User: The target is the N-acetyltransferase YjaB from Pectobacterium.

Target sequence: MQLLSMNMIESAKPTDFPALAALWESSVRATHTFLGEEDIHFFRPRILNDYLPALNMWVIRANEREIKGFIGLSDDTIEMLFVAPHWSGSGVGSELVTFVLTHFPITKVDVNEQNERARKFYEKMGFIAKQRSEQDSYGKPFPIIHMEQQTFS

Starting minibinder: MKGFELKRRVPNREDLRRAARDYLEQMGERGLSYAEAGEALEEALRQSPDPEVRAAAKLVPLWRFFAAQAQ

Structure prediction before any mutation:
């Protein structure tokens, strides 16, 4: 009996990065409508060339050519979590977070306060709000909730 | 760099993220786009006398902006 989809999760290869950057772009265009075209243009090459290569990256695939989603880690923090729109709502995000909580000492994630869906998702995954910053990392007036995992294992 | 100097040499990314946020707040006019804020921060990091801080300039996109994209 096969109960764990986590066996389909693997470390990202550098050859995956163009597809991951495209997945990131399609996701943020759909969900981060406050980003203008100049912002996307600024982030896109940095995501591809600097950000993705610098993180501990894990992907979940539908097949050898299709990535359902990915998660990127730094130290004890989830830095990126993106699910392809086609796979949204199918539990891919939960599978990725469960995998990293199981295999790495991940305890932290930051979410925009106004992103209620993400806050509820991480709360369901065992994270609790610990601190609030009135501004995001770019000084914009979009509050950040700093969440931490309650550790039992 | 005067406005972006850590109080001590610190390799910890969290301290660097906090200092960067404080720097942008000091410079922060409410009208900066994310691209403009990012460019200003990259430039400030490149001007640091600390080589570890200068190396971090290319890691600006790693800052916790995008972690909340679940589901």
């Amino acid at each position: 009996m096969q109960l764990l989809s986590m066996n389909m999760i693997e470390s990202a290869k550098p050859t995956d990065f163009p597809a991951l950057a495209a997945l990131w772009e399609s996701s943020v265009r759909a969900t981060h409508t406050f980003l203008g075209e100049e912002d996307i243009h600024f982030f896109r090459p940095r995501i591809l060339n600097d950000y993705l290569p610098a993180l501990n990256m894990w992907v979940i695939r539908a097949n050898e050519r299709e990535i359902k989603g990915f998660i990127g880690l730094s130290d004890d923090t989830i830095e990126m979590l993106f699910v392809a729109p086609h796979w949204s709502g199918s539990g891919v995000g939960s599978e990725l977070v469960t995998f990293v909580l199981t295999h790495f000492p991940i305890t932290k994630v930051d979410v925009n306060e106004q992103n209620e869906r993400a806050r509820k998702f991480y709360e369901k995954m065992g994270f609790i709000a610990k601190q609030r910053s009135e501004q995001d990392s770019y000084g914009k007036p979009f509050p950040i909730i700093h969440m931490e995992q309650q550790t039992f294992s | 760099m005067k406005g972006f100097e850590l109080k001590r040499r610190v390799p910890n990314r969290e301290d660097l993220r906090r200092a960067a946020r404080d720097y942008l707040e000091q410079m922060g006019e409410r009208g900066l786009s994310y691209a403009e804020a990012g460019e200003a921060l990259e430039e400030a990091l490149r001007q640091s006398p600390d080589p570890e801080v200068r190396a971090a300039a290319k890691l600006v996109p790693l800052w916790r902006f995008f972690a909340a994209q679940a589901q």

All structures and binding outcomes here are computed, not measured.

Briefly: the binder substitutions E39D+Q69K and predicted binding?

Reply: They impair it, so the starting design remains the baseline. Binder E39 only grazes the target's F42, while Q69 hydrogen-bonds to its T31 and H32 and rests against F82. Lysine may suit that site poorly, but this candidate has no reliable pose, and either substitution could be responsible.

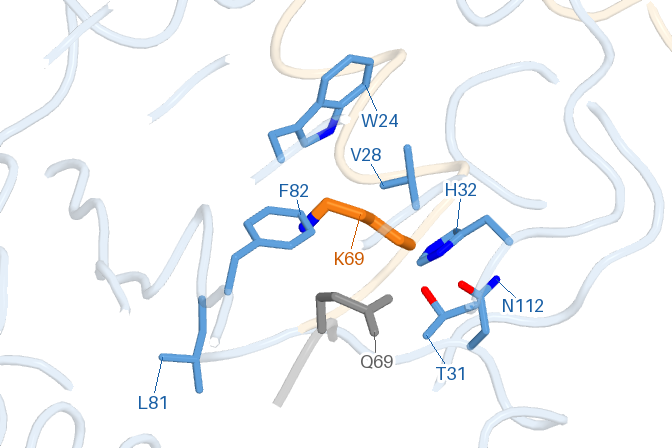
Q69K overlaid on the baseline pose near target T31, H32 and F82, with the old side chain gray, the new orange and target residues blue. In every panel, a dashed line is a polar contact in that particular model; the text follows the consensus of the predictions, so the two can differ.

User: How does E42P affect the computed favourability of binding?

Reply: It goes down. Binder E42, in helix 2, lies against the target's F42 and forms a salt bridge with its R46. Proline removes the charge and probably disturbs the helix, and no dependable pose emerges.

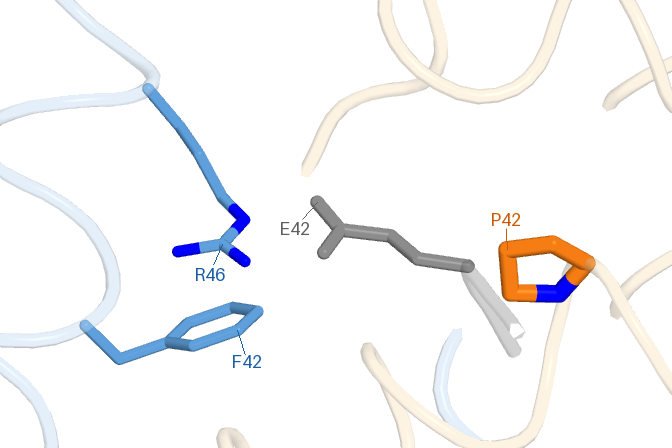
E42P beside target F42 and R46.

User: What is the predicted consequence of R17K+R64A?

Reply: Improvement. In helix 1, K17 keeps the arginine's salt bridge to the target's E79 and adds one to D110, formerly paired with R64 in helix 3. A64 makes no lasting contact. One lysine seems enough for both acids, though neither substitution is tested alone. This becomes the baseline.

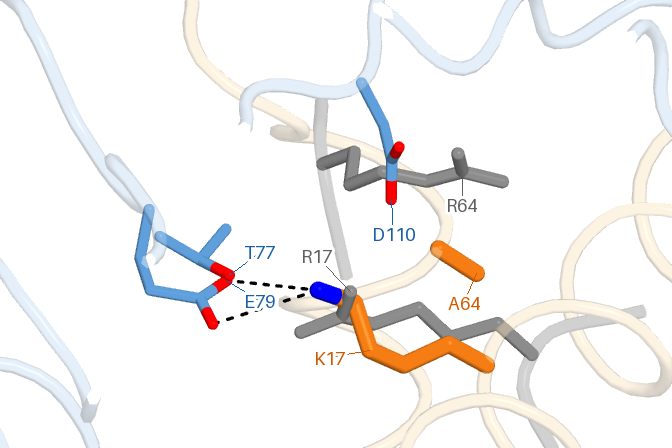
R17K+R64A near target E79 and D110.

User: W63L+F66Y and predicted binding?

Reply: They weaken it. In helix 3, L63 meets the target's Y51 as tryptophan does. Y66 keeps the target's W24, exchanging F43 for I47, Y51 and F82, and the binder shifts. The hydroxyl may be unwelcome in these greasy surroundings, or the smaller leucine may cover less surface.

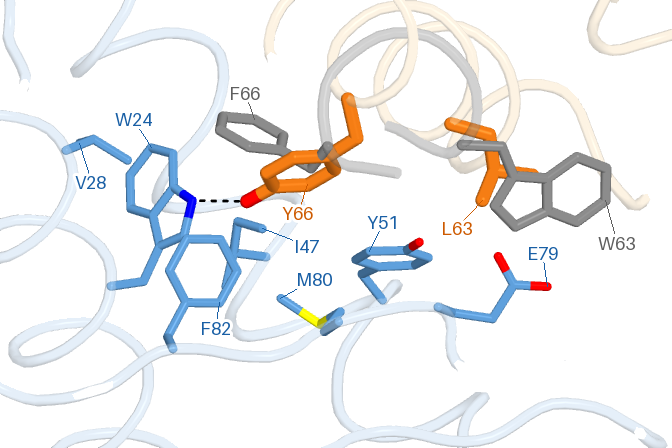
W63L+F66Y among target W24, I47, Y51 and F82.

User: Does E25K+L59F change the computed favourability?

Reply: It falls. In helix 1, E25 merely brushes the target loop around Q135, whereas K25 rests on G139. In helix 3, L59 touches the target's D50, Y51 and A54, but F59 loses Y51. The rigid ring may fit less well, even though binder K58 gains a salt bridge to D50.

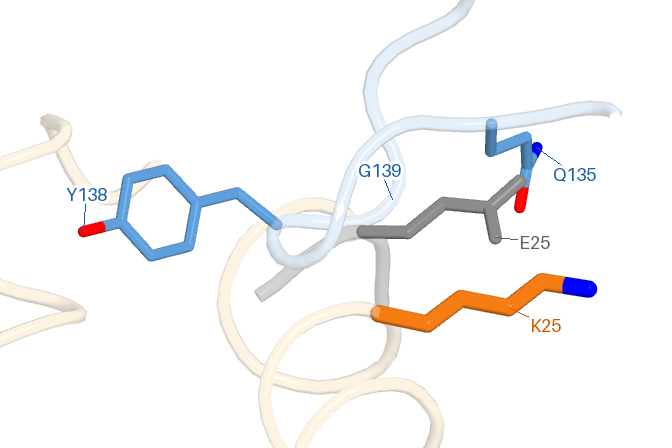
E25K near target Q135, Y138 and G139.

User: How would you sum up the prediction for A37K?

Reply: A large improvement. A37, in helix 2, has no persistent contact. Lysine lies against the target's Y138 and hydrogen-bonds to its backbone, a pairing that suits a long nonpolar stem with a polar tip. Binder L32 gains a backbone bond to the target's K140, and P61 and A64 engage Y138, suggesting the whole loop is better held. K37 joins the baseline.

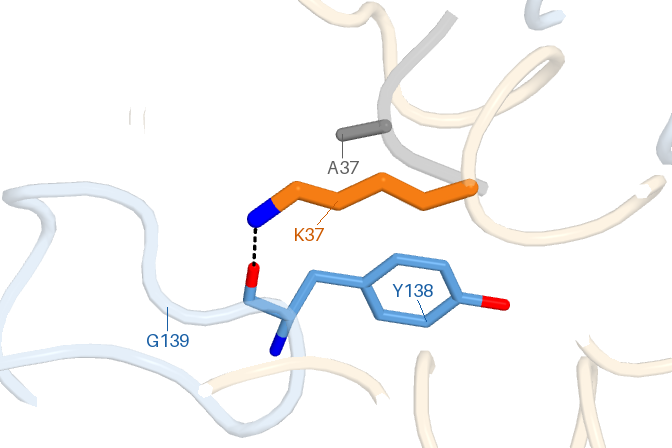
A37K beside target Y138 and G139.

User: Briefly: R21N and predicted binding?

Reply: Little effect, so the baseline stays. R21, in helix 1, leans on the target's S137, which the shorter asparagine hardly reaches. That contact appears to matter little.

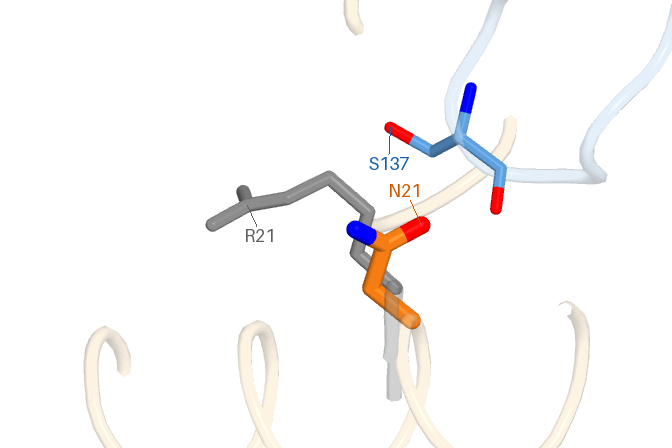
R21N beside target S137.

User: How does the computed favourability respond to L32E?

Reply: It is essentially unaffected, and L32 stays. Both residues at this binder loop position hydrogen-bond to the target's K140 through the backbone, which probably explains the tolerance.

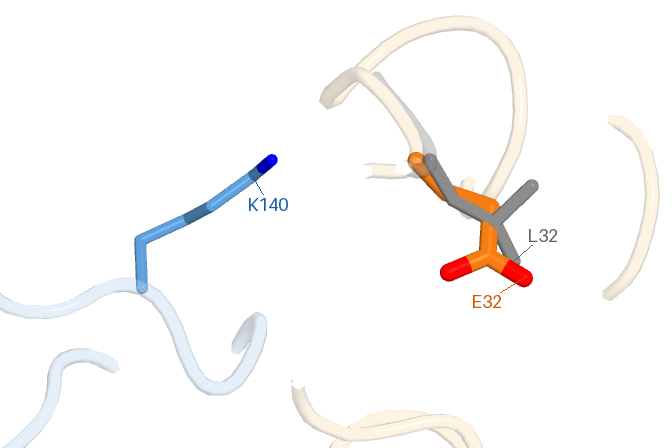
L32E beside target K140.

User: Your short verdict on the prediction for Y34I?

Reply: A steep decline. Y34, in helix 2, nestles among the target's F34, L35, D39, F43, D136, Y138 and K140, and hydrogen-bonds to D136. Isoleucine keeps only F34, F43, Y138 and a backbone bond to D39. The binder shifts, and its L32 and K37 lose their hydrogen bonds to the target loop. The site apparently needs a large ring with a polar tip.

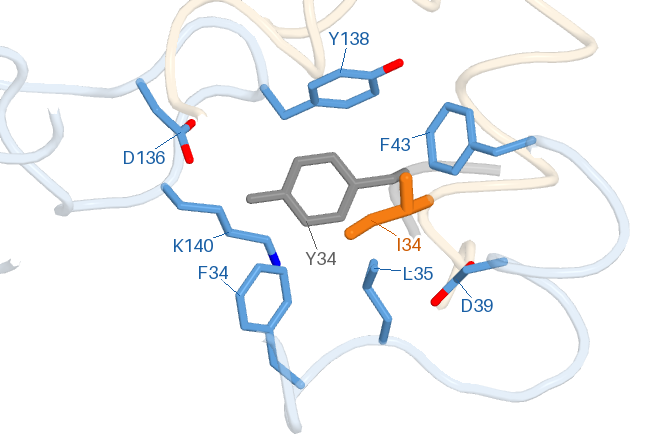
Y34I among target F34, F43, D136 and Y138.

User: What do E25R+L62V do to predicted binding?

Reply: They improve it. Binder E25 has no stable partner, whereas R25 hydrogen-bonds to the backbone of the target's Q135 and D136, as a long hydrogen-bond donor can. In helix 3, V62 keeps leucine's contacts with the target's R46, I47 and Y51 but releases F43, and binder F66 gains the target's F82. The credit cannot be divided, and both enter the baseline.

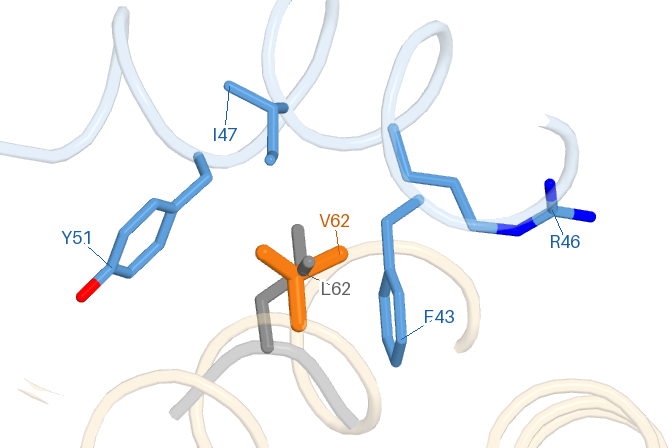
L62V among target F43, R46, I47 and Y51.

User: Where does the computed favourability go with A35F+G38L?

Reply: Sharply down, with no trustworthy pose. In helix 2, A35 sits against the target's E38 and F42 and makes a backbone bond to D39, while binder G38 skims F42 and Y138. Larger side chains probably crowd this close approach.

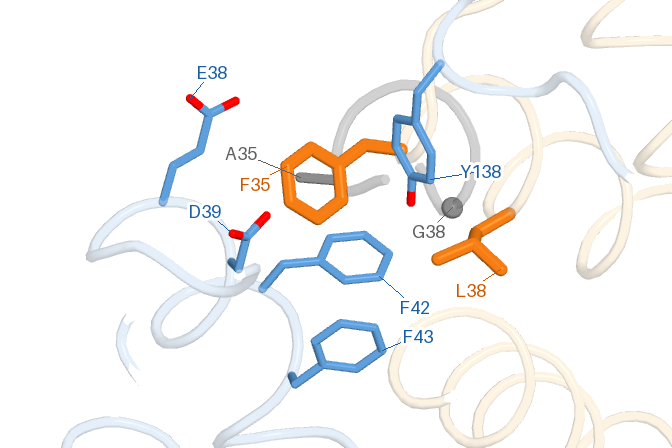
A35F+G38L near target E38, D39, F42 and Y138.

User: What is expected of S33W+L59S?

Reply: A large decline, and the pose becomes uncertain. The binder's loop residue S33 hydrogen-bonds to the target's E38, and tryptophan replaces its small hydroxyl with a bulky ring. Serine at 59 offers little to cover the target's D50, Y51 and A54. Either could be costly.

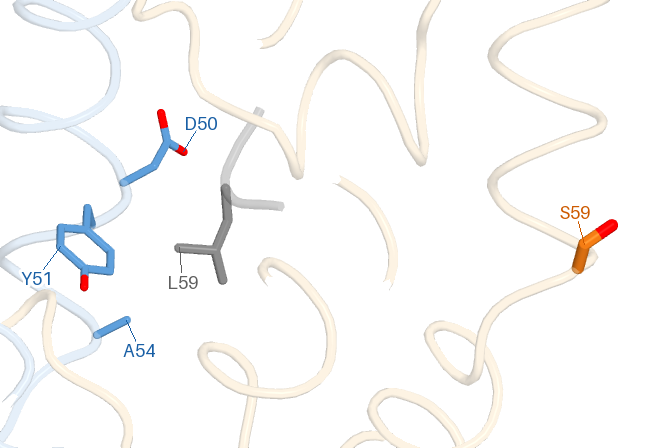
L59S overlaid on the baseline pose near target D50, Y51 and A54.

User: Briefly: L24H+S33I and predicted binding?

Reply: They impair it greatly, leaving no credible pose. L24, in helix 1, rests on the target's Y138, and histidine makes that spot more polar. Isoleucine's side chain cannot replace the serine's hydrogen bond to the target's E38. Their separate effects are unknown.

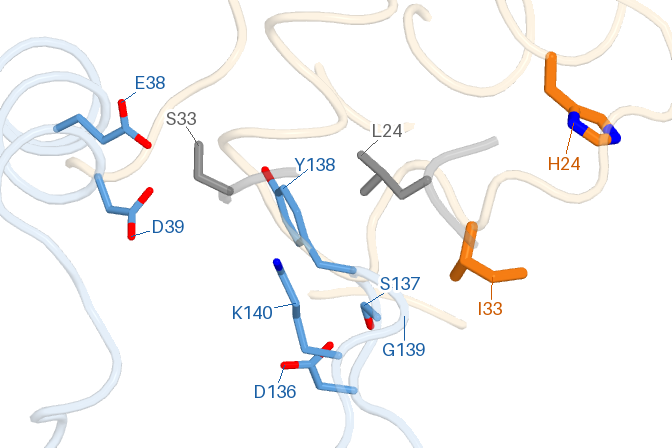
L24H+S33I overlaid on the baseline pose near target E38 and Y138.

User: How is the computed favourability affected by A35S+G38F?

Reply: It drops steeply. S35 keeps the target's F42 but loses alanine's contact with E38 and backbone bond to D39. Unlike glycine, F38 presses against the target's F42, F43 and Y138, yet binder R13 and R25 lose hydrogen bonds to the target's S74 and Q135. The ring may wedge the partners apart.

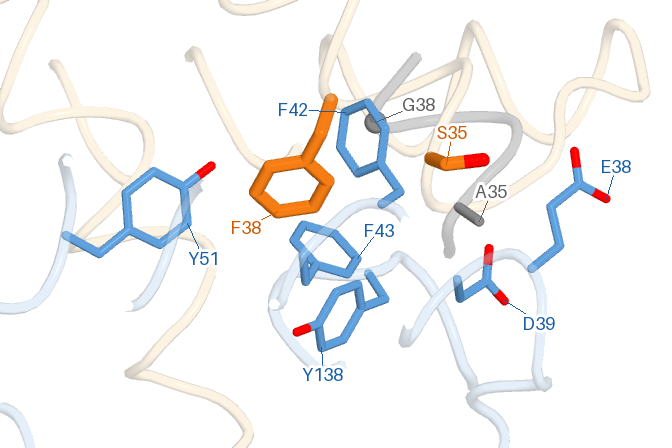
A35S+G38F near target E38, D39, F42, F43 and Y138.

User: And the predicted consequence of K58Y+V62W, in short?

Reply: A major decline. In helix 3, Y58 removes a positive charge near the target's R46 but finds no steady partner. W62 scarcely meets the target's Y51 and loses valine's contacts with R46 and I47. The binder moves, and its L59 leaves D50 and A54. Tryptophan is plausibly too big, though it is not tested alone.

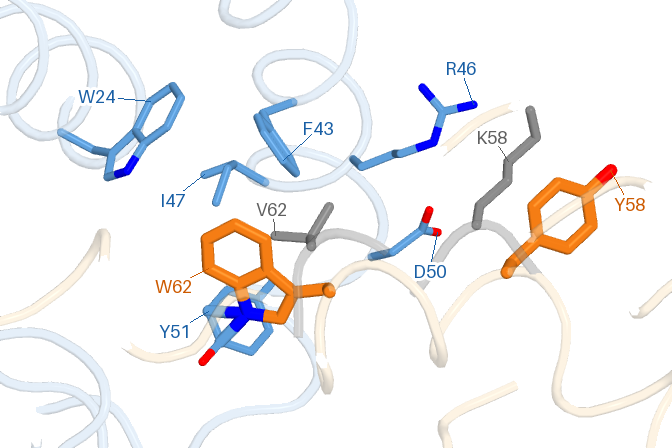
K58Y+V62W near target R46, I47, D50 and Y51.

User: R25E+F66M and predicted binding?

Reply: No clear effect, so the baseline holds. E25 gives up arginine's hydrogen bonds to the target's backbone. Flexible, nonpolar M66 keeps phenylalanine's contacts with the target's W24, I47, Y51 and M80, losing F82. Unless the substitutions offset each other, neither R25 nor the ring at 66 is essential.

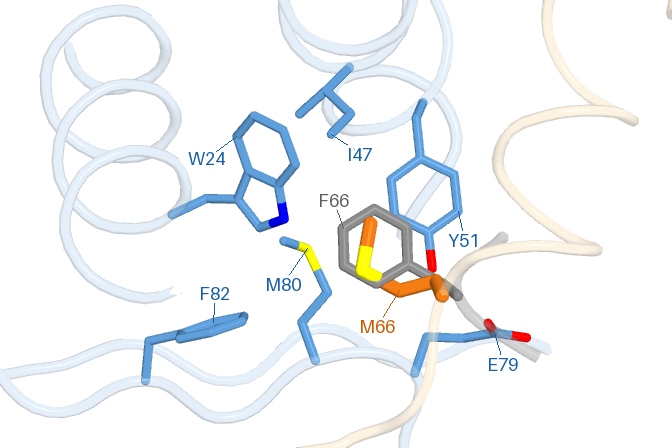
F66M among target W24, I47, Y51, M80 and F82.

User: What happens to the computed favourability with S33Y+A35Y?

Reply: It falls a long way, and no convincing pose remains. The binder's small S33 and A35 sit close against the target's E38, with A35 also at D39 and F42. There is probably too little room for these tyrosines.

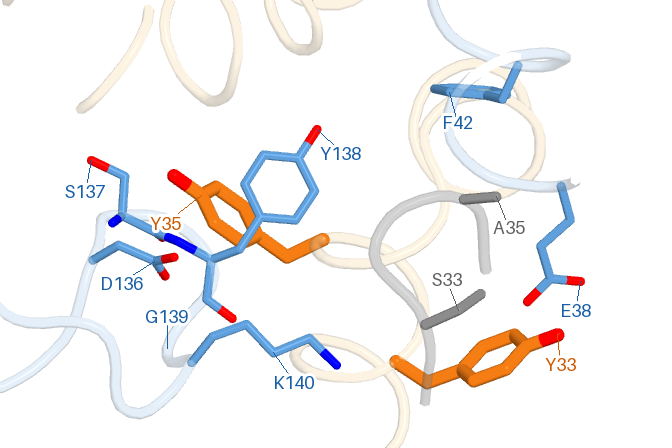
S33Y+A35Y overlaid on the baseline pose near target E38 and F42.

User: Which design comes out best, and what does this target want?

Reply: The best carries R17K+E25R+A37K+L62V+R64A. It has a confidently modelled interface and is predicted to bind far better than the starting design.

Its sequence: MKGFELKRRVPNREDLKRAARDYLRQMGERGLSYAEKGEALEEALRQSPDPEVRAAAKLVPVWAFFAAQAQ

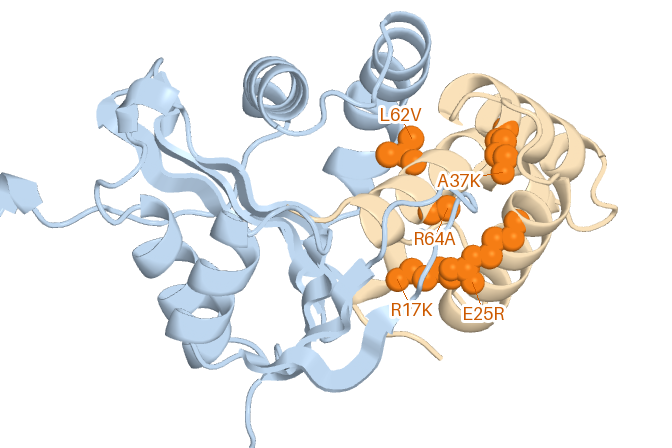
The whole final complex, with the target pale blue, the binder pale orange and side chains that differ from the start as orange spheres.

The predictions most clearly favor tyrosine at binder position 34, reaching the target's F34, F43 and D136, and lysine at 37, holding its Y138. They also support keeping binder E42 opposite the target's R46.

From paired substitutions, and so less certainly, they favor K17 with A64 beside the target's E79 and D110. Helix 3 seems to need nonpolar side chains along the target's W24, I47 and Y51: leucine at 59, compact valine at 62, and phenylalanine or perhaps methionine at 66. Arginine at 25 is compatible but may be dispensable, and positions 21 and 32 tolerate the changes tried.

The predictions disfavor proline at 42, isoleucine at 34 and probably tryptophan at 62. They also argue against bulk at binder S33, A35 and G38, where helix 2 and the loop before it run close to the target's E38, D39 and F42.